Target, a CGGC domain-containing protein: MKKIAILACKMIREQNLCPADAKCLVALSRKEGEFERYKNDDVSILGIMDCGGCEGNKTRAICSLLLFKTQLVALKENIDVLHIGTCMMKFCPRKDDIIAAVKEKAGIEIIEGTHKYAPPTIFGN

Starting nanobody, numbered sequentially along the chain: QVQLVESGGGLVQAGGSLRLSCAASGFTVSDKYSAWYRQAPGKEREWVAAISPYDEYTKYADSVKGRFTISRDNAKNTVYLQMNSLKPEDTAVYYCYVVYDELYWGQGTQVTVSA

The two are predicted to dock like this:
């Protein structure tokens, strides 16, 4: 059983460009995009967190990760992999700084990307 | 082809004003989230201000709140950043950023504020 989480772009969520995080959840359910790596595995998603917003810096993303990990410890859970959402990979001009900072603090595998669906629709258009 | 062209930068004395322009071609900015970022030498890129689709709201970094105003002229397909009460610490290359089907931004415009 692989236990994963997703780090999403707060701006994209707030602008309703990915309502309900549906692109990531649909891609995970179908094991498409970066989730193809789990085709022969059981996978469980434990949460979708965000970067804390554009007005913040990499520190907000680190805080979000640490708070999420603290909550998981309290629930006697952990994650094996953190996926950086495709929304961040495509739309965040600070993605490299955020990813580097998160990777240093994560203590787990980081995968860049989730779904490969195109804006503005859930299903590729 | 999609293009963003920033202009309006320059050298100005502290306390002065500048207006930056970001002219878009190949797509319409009125229904797109748009922002200004800046990067000073040796520093990470910093978010400065943003304007929502259809001008529903604006947001500002604490460091520029009350001094800078982001706006949009849909007839000219242009996003603006009005910068007032400029300080030496505002010295940076300023980048326009627009969210559409992918990330679009320009080459930047230099702003230099002398003491």
């Amino acid at each position: 059983m692989k236990k994963i989480a997703i780090l999403a772009c707060k701006m994209i969520r707030e602008q309703n460009l990915c309502p309900a995080d549906a692109k990531c959840l649909v891609a995970l359910s179908r094991k498409e995009g970066e989730f193809e790596r789990y085709k022969n595995d059981d996978v469980s998603i434990l949460g979708i967190m965000d970067c804390g917003g554009c007005e913040g810096n990499k520190t907000r993303a680190i805080c979000s990760l640490l708070l999420f990990k603290t909550q998981l410890v309290a629930l006697k859970e952990n994650i094996d992999v953190l996926h950086i959402g495709t929304c961040m990979m495509k739309f965040c001009p600070r993605k490299d700084d955020i990813i580097a900072a998160v990777k240093e603090k994560a203590g787990i595998e980081i995968i860049e990307g989730t779904h490969k669906y195109a804006p503005p629709t859930i299903f590729g258009n | 082809q999609v293009q963003l062209v920033e202009s309006g930068g320059g050298l100005v004395q502290a306390g002065g004003s500048l207006r930056l322009s970001c002219a878009a071609s190949g797509f319409t900015v009125s229904d797109k989230y748009s922002a200004w970022y800046r990067q000073a030498p040796g520093k990470e890129r910093e978010w400065v201000a943003a304007i929502s689709p259809y001008d529903e709201y604006t947001k500002y970094a604490d460091s520029v709140k009350g001094r800078f105003t982001i706006s949009r002229d849909n007839a000219k397909n242009t996003v603006y950043l009005q910068m007032n009460s400029l300080k030496p610490e505002d010295t940076a290359v300023y980048y326009c950023y627009v969210v559409y089907d992918e990330l679009y931004w320009g080459q930047g415009t230099q702003v230099t504020v002398s003491a």

All structures and binding outcomes here were predicted by computation, and none was measured in an assay.

Round 1 applied p.Tyr33Thr, p.Val99Trp and p.Glu102Arg to the starting nanobody. Tyr33 had packed against target Met11 and Gln15, Val99 against target Met11 and Phe91, and Glu102 had grazed that phenylalanine. Predicted outcome: far looser binding than the parent sequence, meaning the best design so far. No reliable pose emerged, perhaps because a packing ring was lost or tryptophan crowded the site.

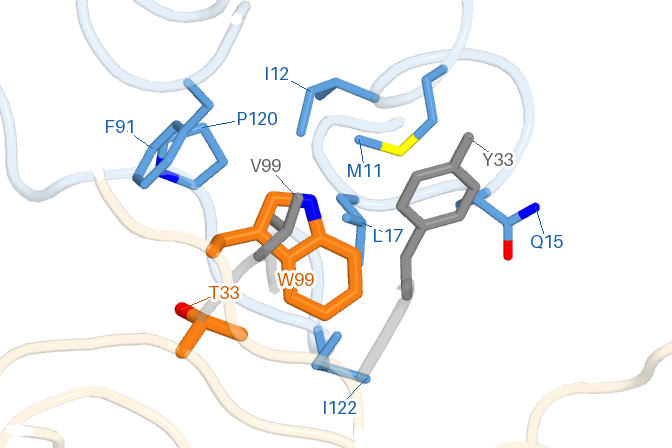
Substitutions p.Val99Trp and p.Tyr33Thr near target Met11, Gln15 and Phe91, with old side chains gray, new ones orange and target residues blue. Throughout, dashed lines are the polar contacts of just the one model drawn; the description keeps to bonds found in a majority of the models.

Round 2 made p.Ser52Gly and p.Pro53Lys in CDR2, where both old residues had only brushed target Gln15. Swapping them in gave a stronger predicted binder, which became the parent sequence. The Lys53 backbone hydrogen-bonded to target Gln15, plausibly helped by the amide hydrogen that proline lacks. Binder Tyr57 moved its hydrogen bond from target Gln15 to Glu14, binder Lys59 gained a salt bridge to target Glu55, and binder Glu44 lost one to target Lys58.

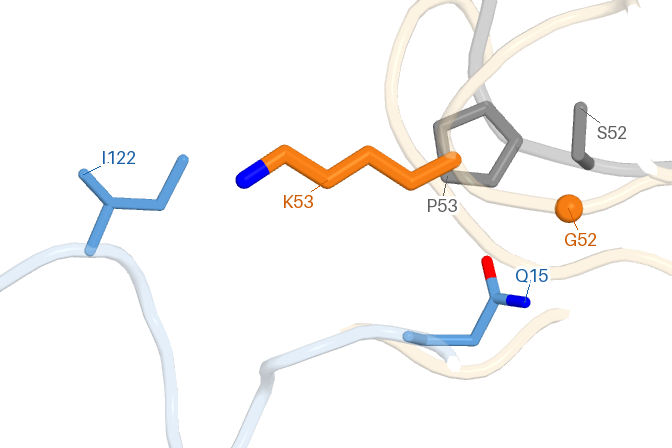
Substitutions p.Pro53Lys and p.Ser52Gly with target Gln15 and Ile122.

Round 3 introduced p.Asp101Trp and p.Glu102Phe in CDR3. Both acids had skimmed target Phe91, and Asp101 also target Pro119 and Thr121. With these adopted, the target was expected to be held far more weakly. The complex could not be placed confidently, suggesting that this loop tolerated two large rings poorly.

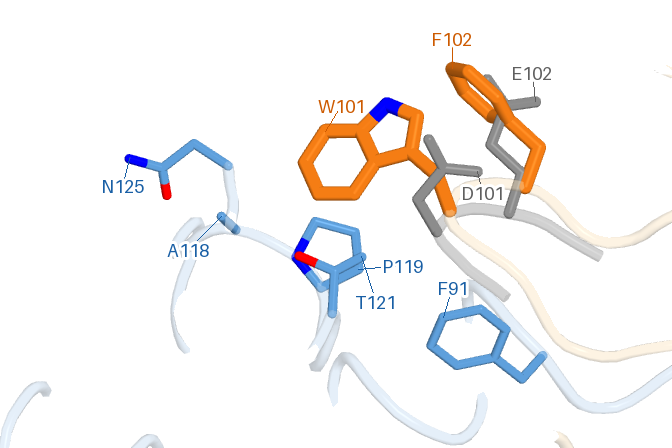
Substitutions p.Asp101Trp and p.Glu102Phe overlaid on the earlier pose, near target Phe91, Pro119 and Thr121.

Round 4 combined p.Ser34Thr, p.Lys53Pro and p.Glu102Asp. Ser34 in CDR1 had no lasting contact, the Lys53 backbone had bonded to target Gln15, and Glu102 had grazed target Phe91. Computed outcome: binder likely looser than the parent sequence. Asp102 formed a salt bridge with target Lys90, but Pro53 lost the backbone bond, and binder Tyr57 switched from target Glu14 back to Gln15. The CDR2 losses probably outweighed the new bridge.

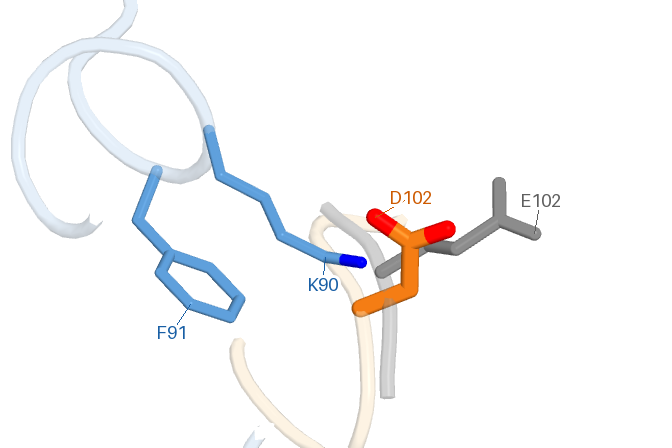
Substitution p.Glu102Asp with target Lys90 and Phe91.

Round 5 tried p.Tyr57Ser and p.Lys59Trp in CDR2, with p.Leu103Ile in CDR3. Tyr57 had engaged target Glu14 and Gln15, Lys59 had paired with target Glu14 and Glu55, and Leu103 had rested on target Phe91. The swap left a far weaker predicted binder. It had no dependable pose, possibly because the two target acids lost their partners.

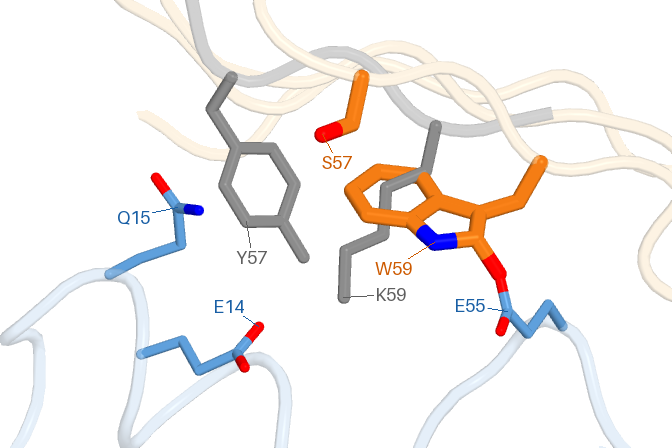
Substitutions p.Lys59Trp and p.Tyr57Ser with target Glu14, Gln15 and Glu55.

Round 6 paired p.Tyr33Lys with p.Asp101Phe. Tyr33 in CDR1 had covered target Met11 and Gln15, while Asp101 had lightly touched target Phe91, Pro119 and Thr121. With the pair in place, the modelled hold on the target was far weaker. No convincing complex formed, and a flexible, charged lysine may have been a poor replacement for a ring against methionine.

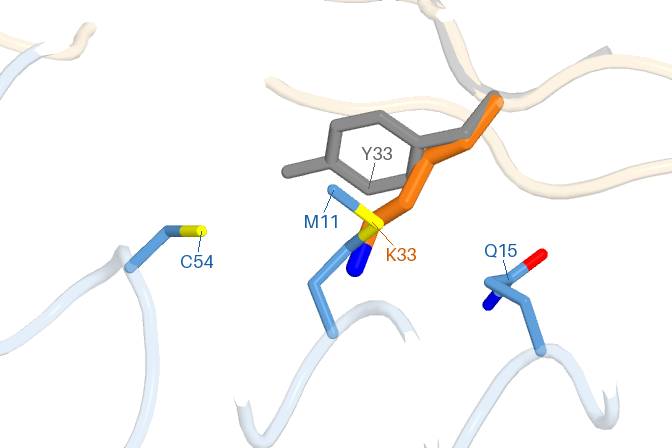
Substitution p.Tyr33Lys overlaid on the earlier pose, near target Met11, Gln15 and Cys54.

Round 7 made p.Tyr100Phe and p.Glu102Asp in CDR3. Both old residues had brushed target Phe91, and Tyr100 also target Pro119 through Thr121. Predicted outcome: tighter binding than the parent sequence, so both substitutions were kept. Phe100 grazed target Leu17, and the shorter acid, Asp102, again bridged to target Lys90. Binder Lys53, Glu56 and Tyr57 gained hydrogen bonds to target Gln15. The bridge plausibly helped with CDR2 intact, although neither substitution was tested alone.

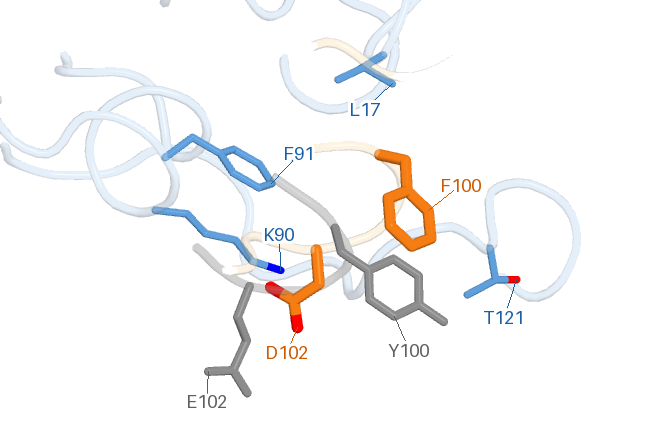
Substitutions p.Glu102Asp and p.Tyr100Phe with target Leu17, Lys90 and Phe91.

Round 8 introduced p.Asp55Gly and p.Leu103Tyr. Asp55 in CDR2 had no persistent partner, and Leu103 had lain against target Phe91. Swapping these in weakened predicted binding. Tyr103 packed against target Lys90 and Phe91 and Gly55 stayed unengaged, but binder Lys53 and Glu56 lost contacts with target Gln15. A more flexible CDR2 or the bulkier tyrosine could have been responsible.

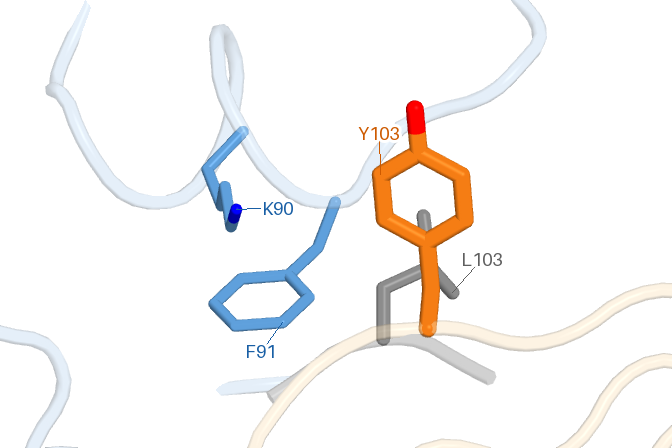
Substitution p.Leu103Tyr with target Lys90 and Phe91.

Round 9 joined p.Ser30Tyr, at a CDR1 position without steady contact, to p.Leu103Tyr, replacing the leucine on target Phe91. With these adopted, the target was expected to be held more weakly. Tyr30 found no partner, Tyr103 again met target Lys90 and Phe91, and binder Tyr97 lost its packing on target Met11. The shared substitution suggested that tyrosine fitted position 103 less well than leucine.

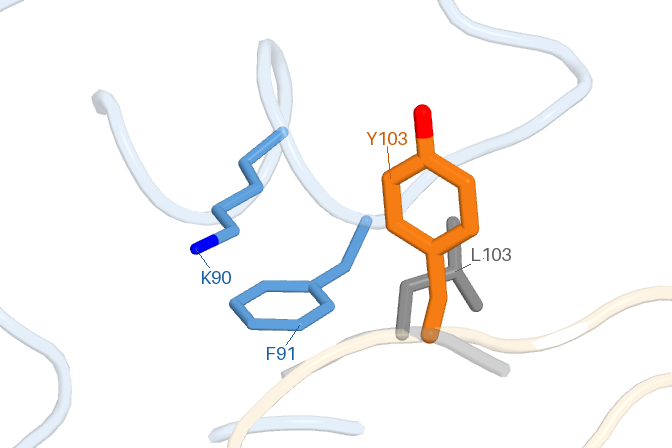
Substitution p.Leu103Tyr beside target Lys90 and Phe91.

Round 10 combined p.Ser34Met, p.Glu56Ser and p.Leu103Tyr. Ser34 had no regular contact, Glu56 had hydrogen-bonded to target Gln15, and Leu103 had packed against target Phe91. Modelled outcome: binder likely far looser than the parent sequence. Met34 and Ser56 made no steady contact, while Tyr103 reached target Lys90, Phe91 and Pro119. Binder Tyr97 came off target Pro93, and binder Glu44 approached the like-charged target Asp96, hinting at an unfavorable shift in the interface.

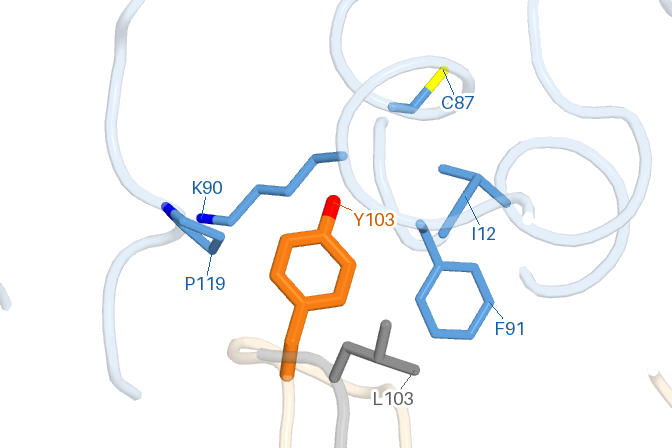
Substitution p.Leu103Tyr with target Lys90, Phe91 and Pro119.

Round 11 tried p.Tyr33Asp and p.Leu103Glu. Tyr33 had leaned on target Met11 and Gln15, and Leu103 on target Phe91. The exchange produced a far weaker binder in prediction. No trustworthy pose remained, consistent with the cost of putting carboxylates against nonpolar side chains.

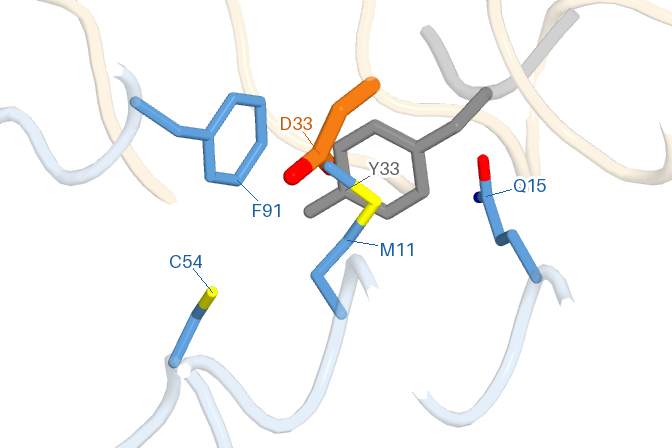
Substitution p.Tyr33Asp with target Met11, Gln15 and Phe91.

Round 12 made p.Gly52Lys, p.Lys59Gly and p.Asp101Ser. Gly52 had skimmed target Gln15, Lys59 had bridged target Glu14 and Glu55, and Asp101 had grazed target Lys90, Pro119 and Pro120. With all three adopted, the computed hold was far weaker. Lys52 paired with target Glu14 and binder Glu44 with target Lys58, while Ser101 made only glancing contacts. Gly59 lost both bridges, and binder Glu56 and Tyr57 lost their bonds to target Gln15. The relocated lysine apparently could not replace the original.

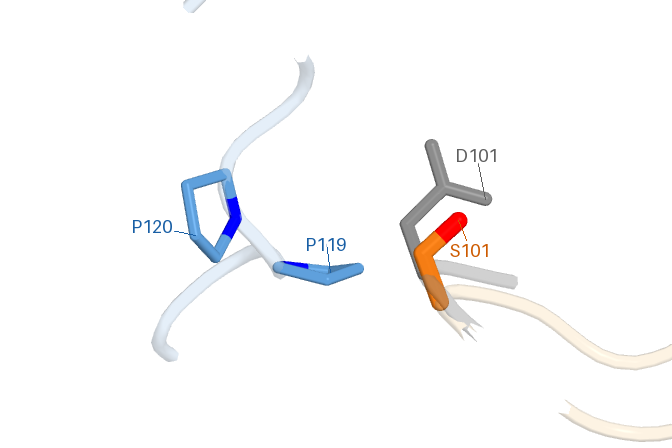
Substitution p.Asp101Ser with target Pro119 and Pro120.

Round 13 introduced p.Tyr97Trp and p.Leu103Val in CDR3. Tyr97 had packed against target Met11 and Pro93 and hydrogen-bonded to the backbone of target Phe91, the residue under binder Leu103. Predicted outcome: far looser binding than the parent sequence. The pose became uncertain, perhaps because tryptophan lacked the hydroxyl and valine lacked leucine's reach.

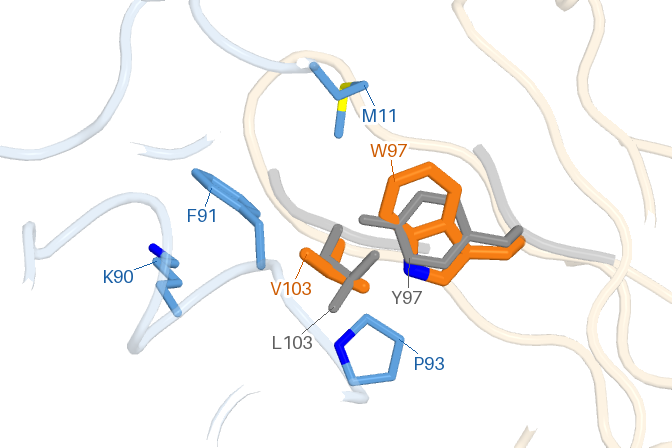
Substitutions p.Tyr97Trp and p.Leu103Val with target Met11, Phe91 and Pro93.

Round 14 paired p.Tyr33Ser with p.Asp102Ala. Tyr33 had sat against target Met11 and Gln15, and Asp102 had bridged to target Lys90. Swapping in these residues left a far weaker predicted binder. No reliable complex was found, plausibly because ring packing and a charge pair disappeared together.

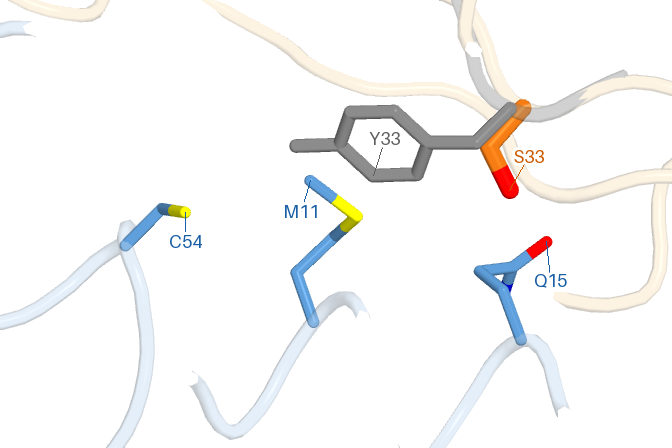
Substitution p.Tyr33Ser overlaid on the earlier pose, near target Met11, Gln15 and Cys54.

Round 15 combined p.Lys32Ser, p.Glu56Ser and p.Phe100Tyr. Lys32 in CDR1 had no lasting contact, Glu56 had bonded to target Gln15, and Phe100 had brushed target Leu17. With these adopted, the target was expected to be held more tightly, and the variant became the parent sequence. Ser32 remained unengaged, Ser56 only grazed target Gln15, and Tyr100 still brushed target Leu17. These contacts did not explain the gain.

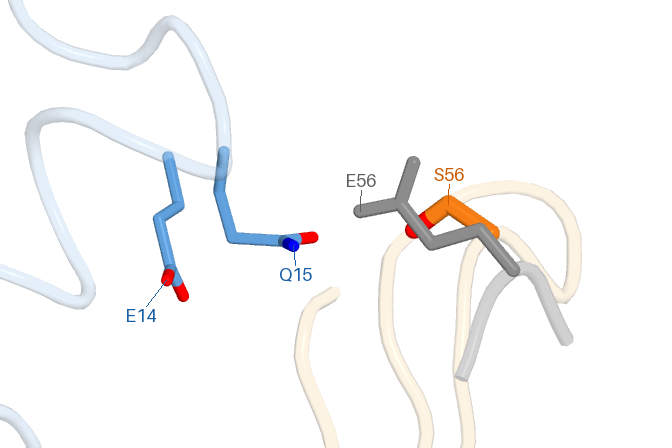
Substitution p.Glu56Ser with target Glu14 and Gln15.

Round 16 tried p.Tyr57Asn, p.Tyr97Glu and p.Leu103Gln. Tyr57 had bonded to target Glu14 and Gln15, Tyr97 had engaged target Met11, Phe91 and Pro93, and Leu103 had rested on target Phe91. Computed outcome: binder likely far looser than the parent sequence. It could not be positioned with confidence, probably because polar side chains replaced so much packing surface.

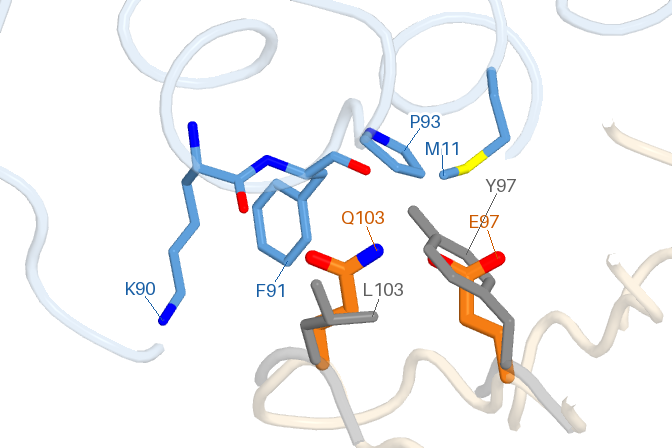
Substitutions p.Leu103Gln and p.Tyr97Glu overlaid on the earlier pose, near target Met11, Phe91 and Pro93.

The best design came from round 15 and carried p.Lys32Ser, p.Ser52Gly, p.Pro53Lys, p.Glu56Ser and p.Glu102Asp. It was predicted to bind far better than the starting nanobody, with a confidently modelled interface.

Final sequence: QVQLVESGGGLVQAGGSLRLSCAASGFTVSDSYSAWYRQAPGKEREWVAAIGKYDSYTKYADSVKGRFTISRDNAKNTVYLQMNSLKPEDTAVYYCYVVYDDLYWGQGTQVTVSA

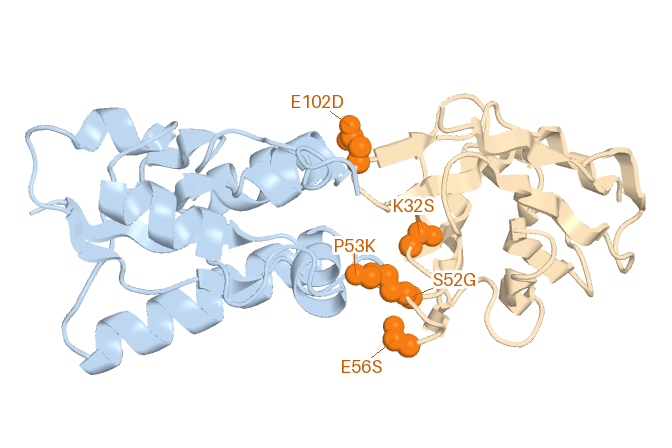
The final complex, with the target pale blue, the binder pale orange and side chains that differ from the start as orange spheres.

The predictions favored aromatic and aliphatic packing on target Met11, Phe91 and Pro93, supplied by binder Tyr33, Tyr97, Val99 and Leu103, with the Tyr97 hydrogen bond to the target backbone. Framework Tyr37 and Trp105 also covered target Pro93, and framework Trp47 lay against target Cys54 and Glu55. Around this core they favored matched polar partners: binder Tyr57 for target Glu14 and Gln15, binder Lys59 for target Glu14 and Glu55, and the short acid at binder position 102 for target Lys90. In CDR2, Gly52 with Lys53 allowed a backbone bond to target Gln15.

They disfavored variants that replaced binder Tyr33, Tyr57, Lys59, Tyr97 or Leu103, restored proline at position 53, or put a large ring at position 101. Because substitutions always came in groups, each single-position preference remained an inference.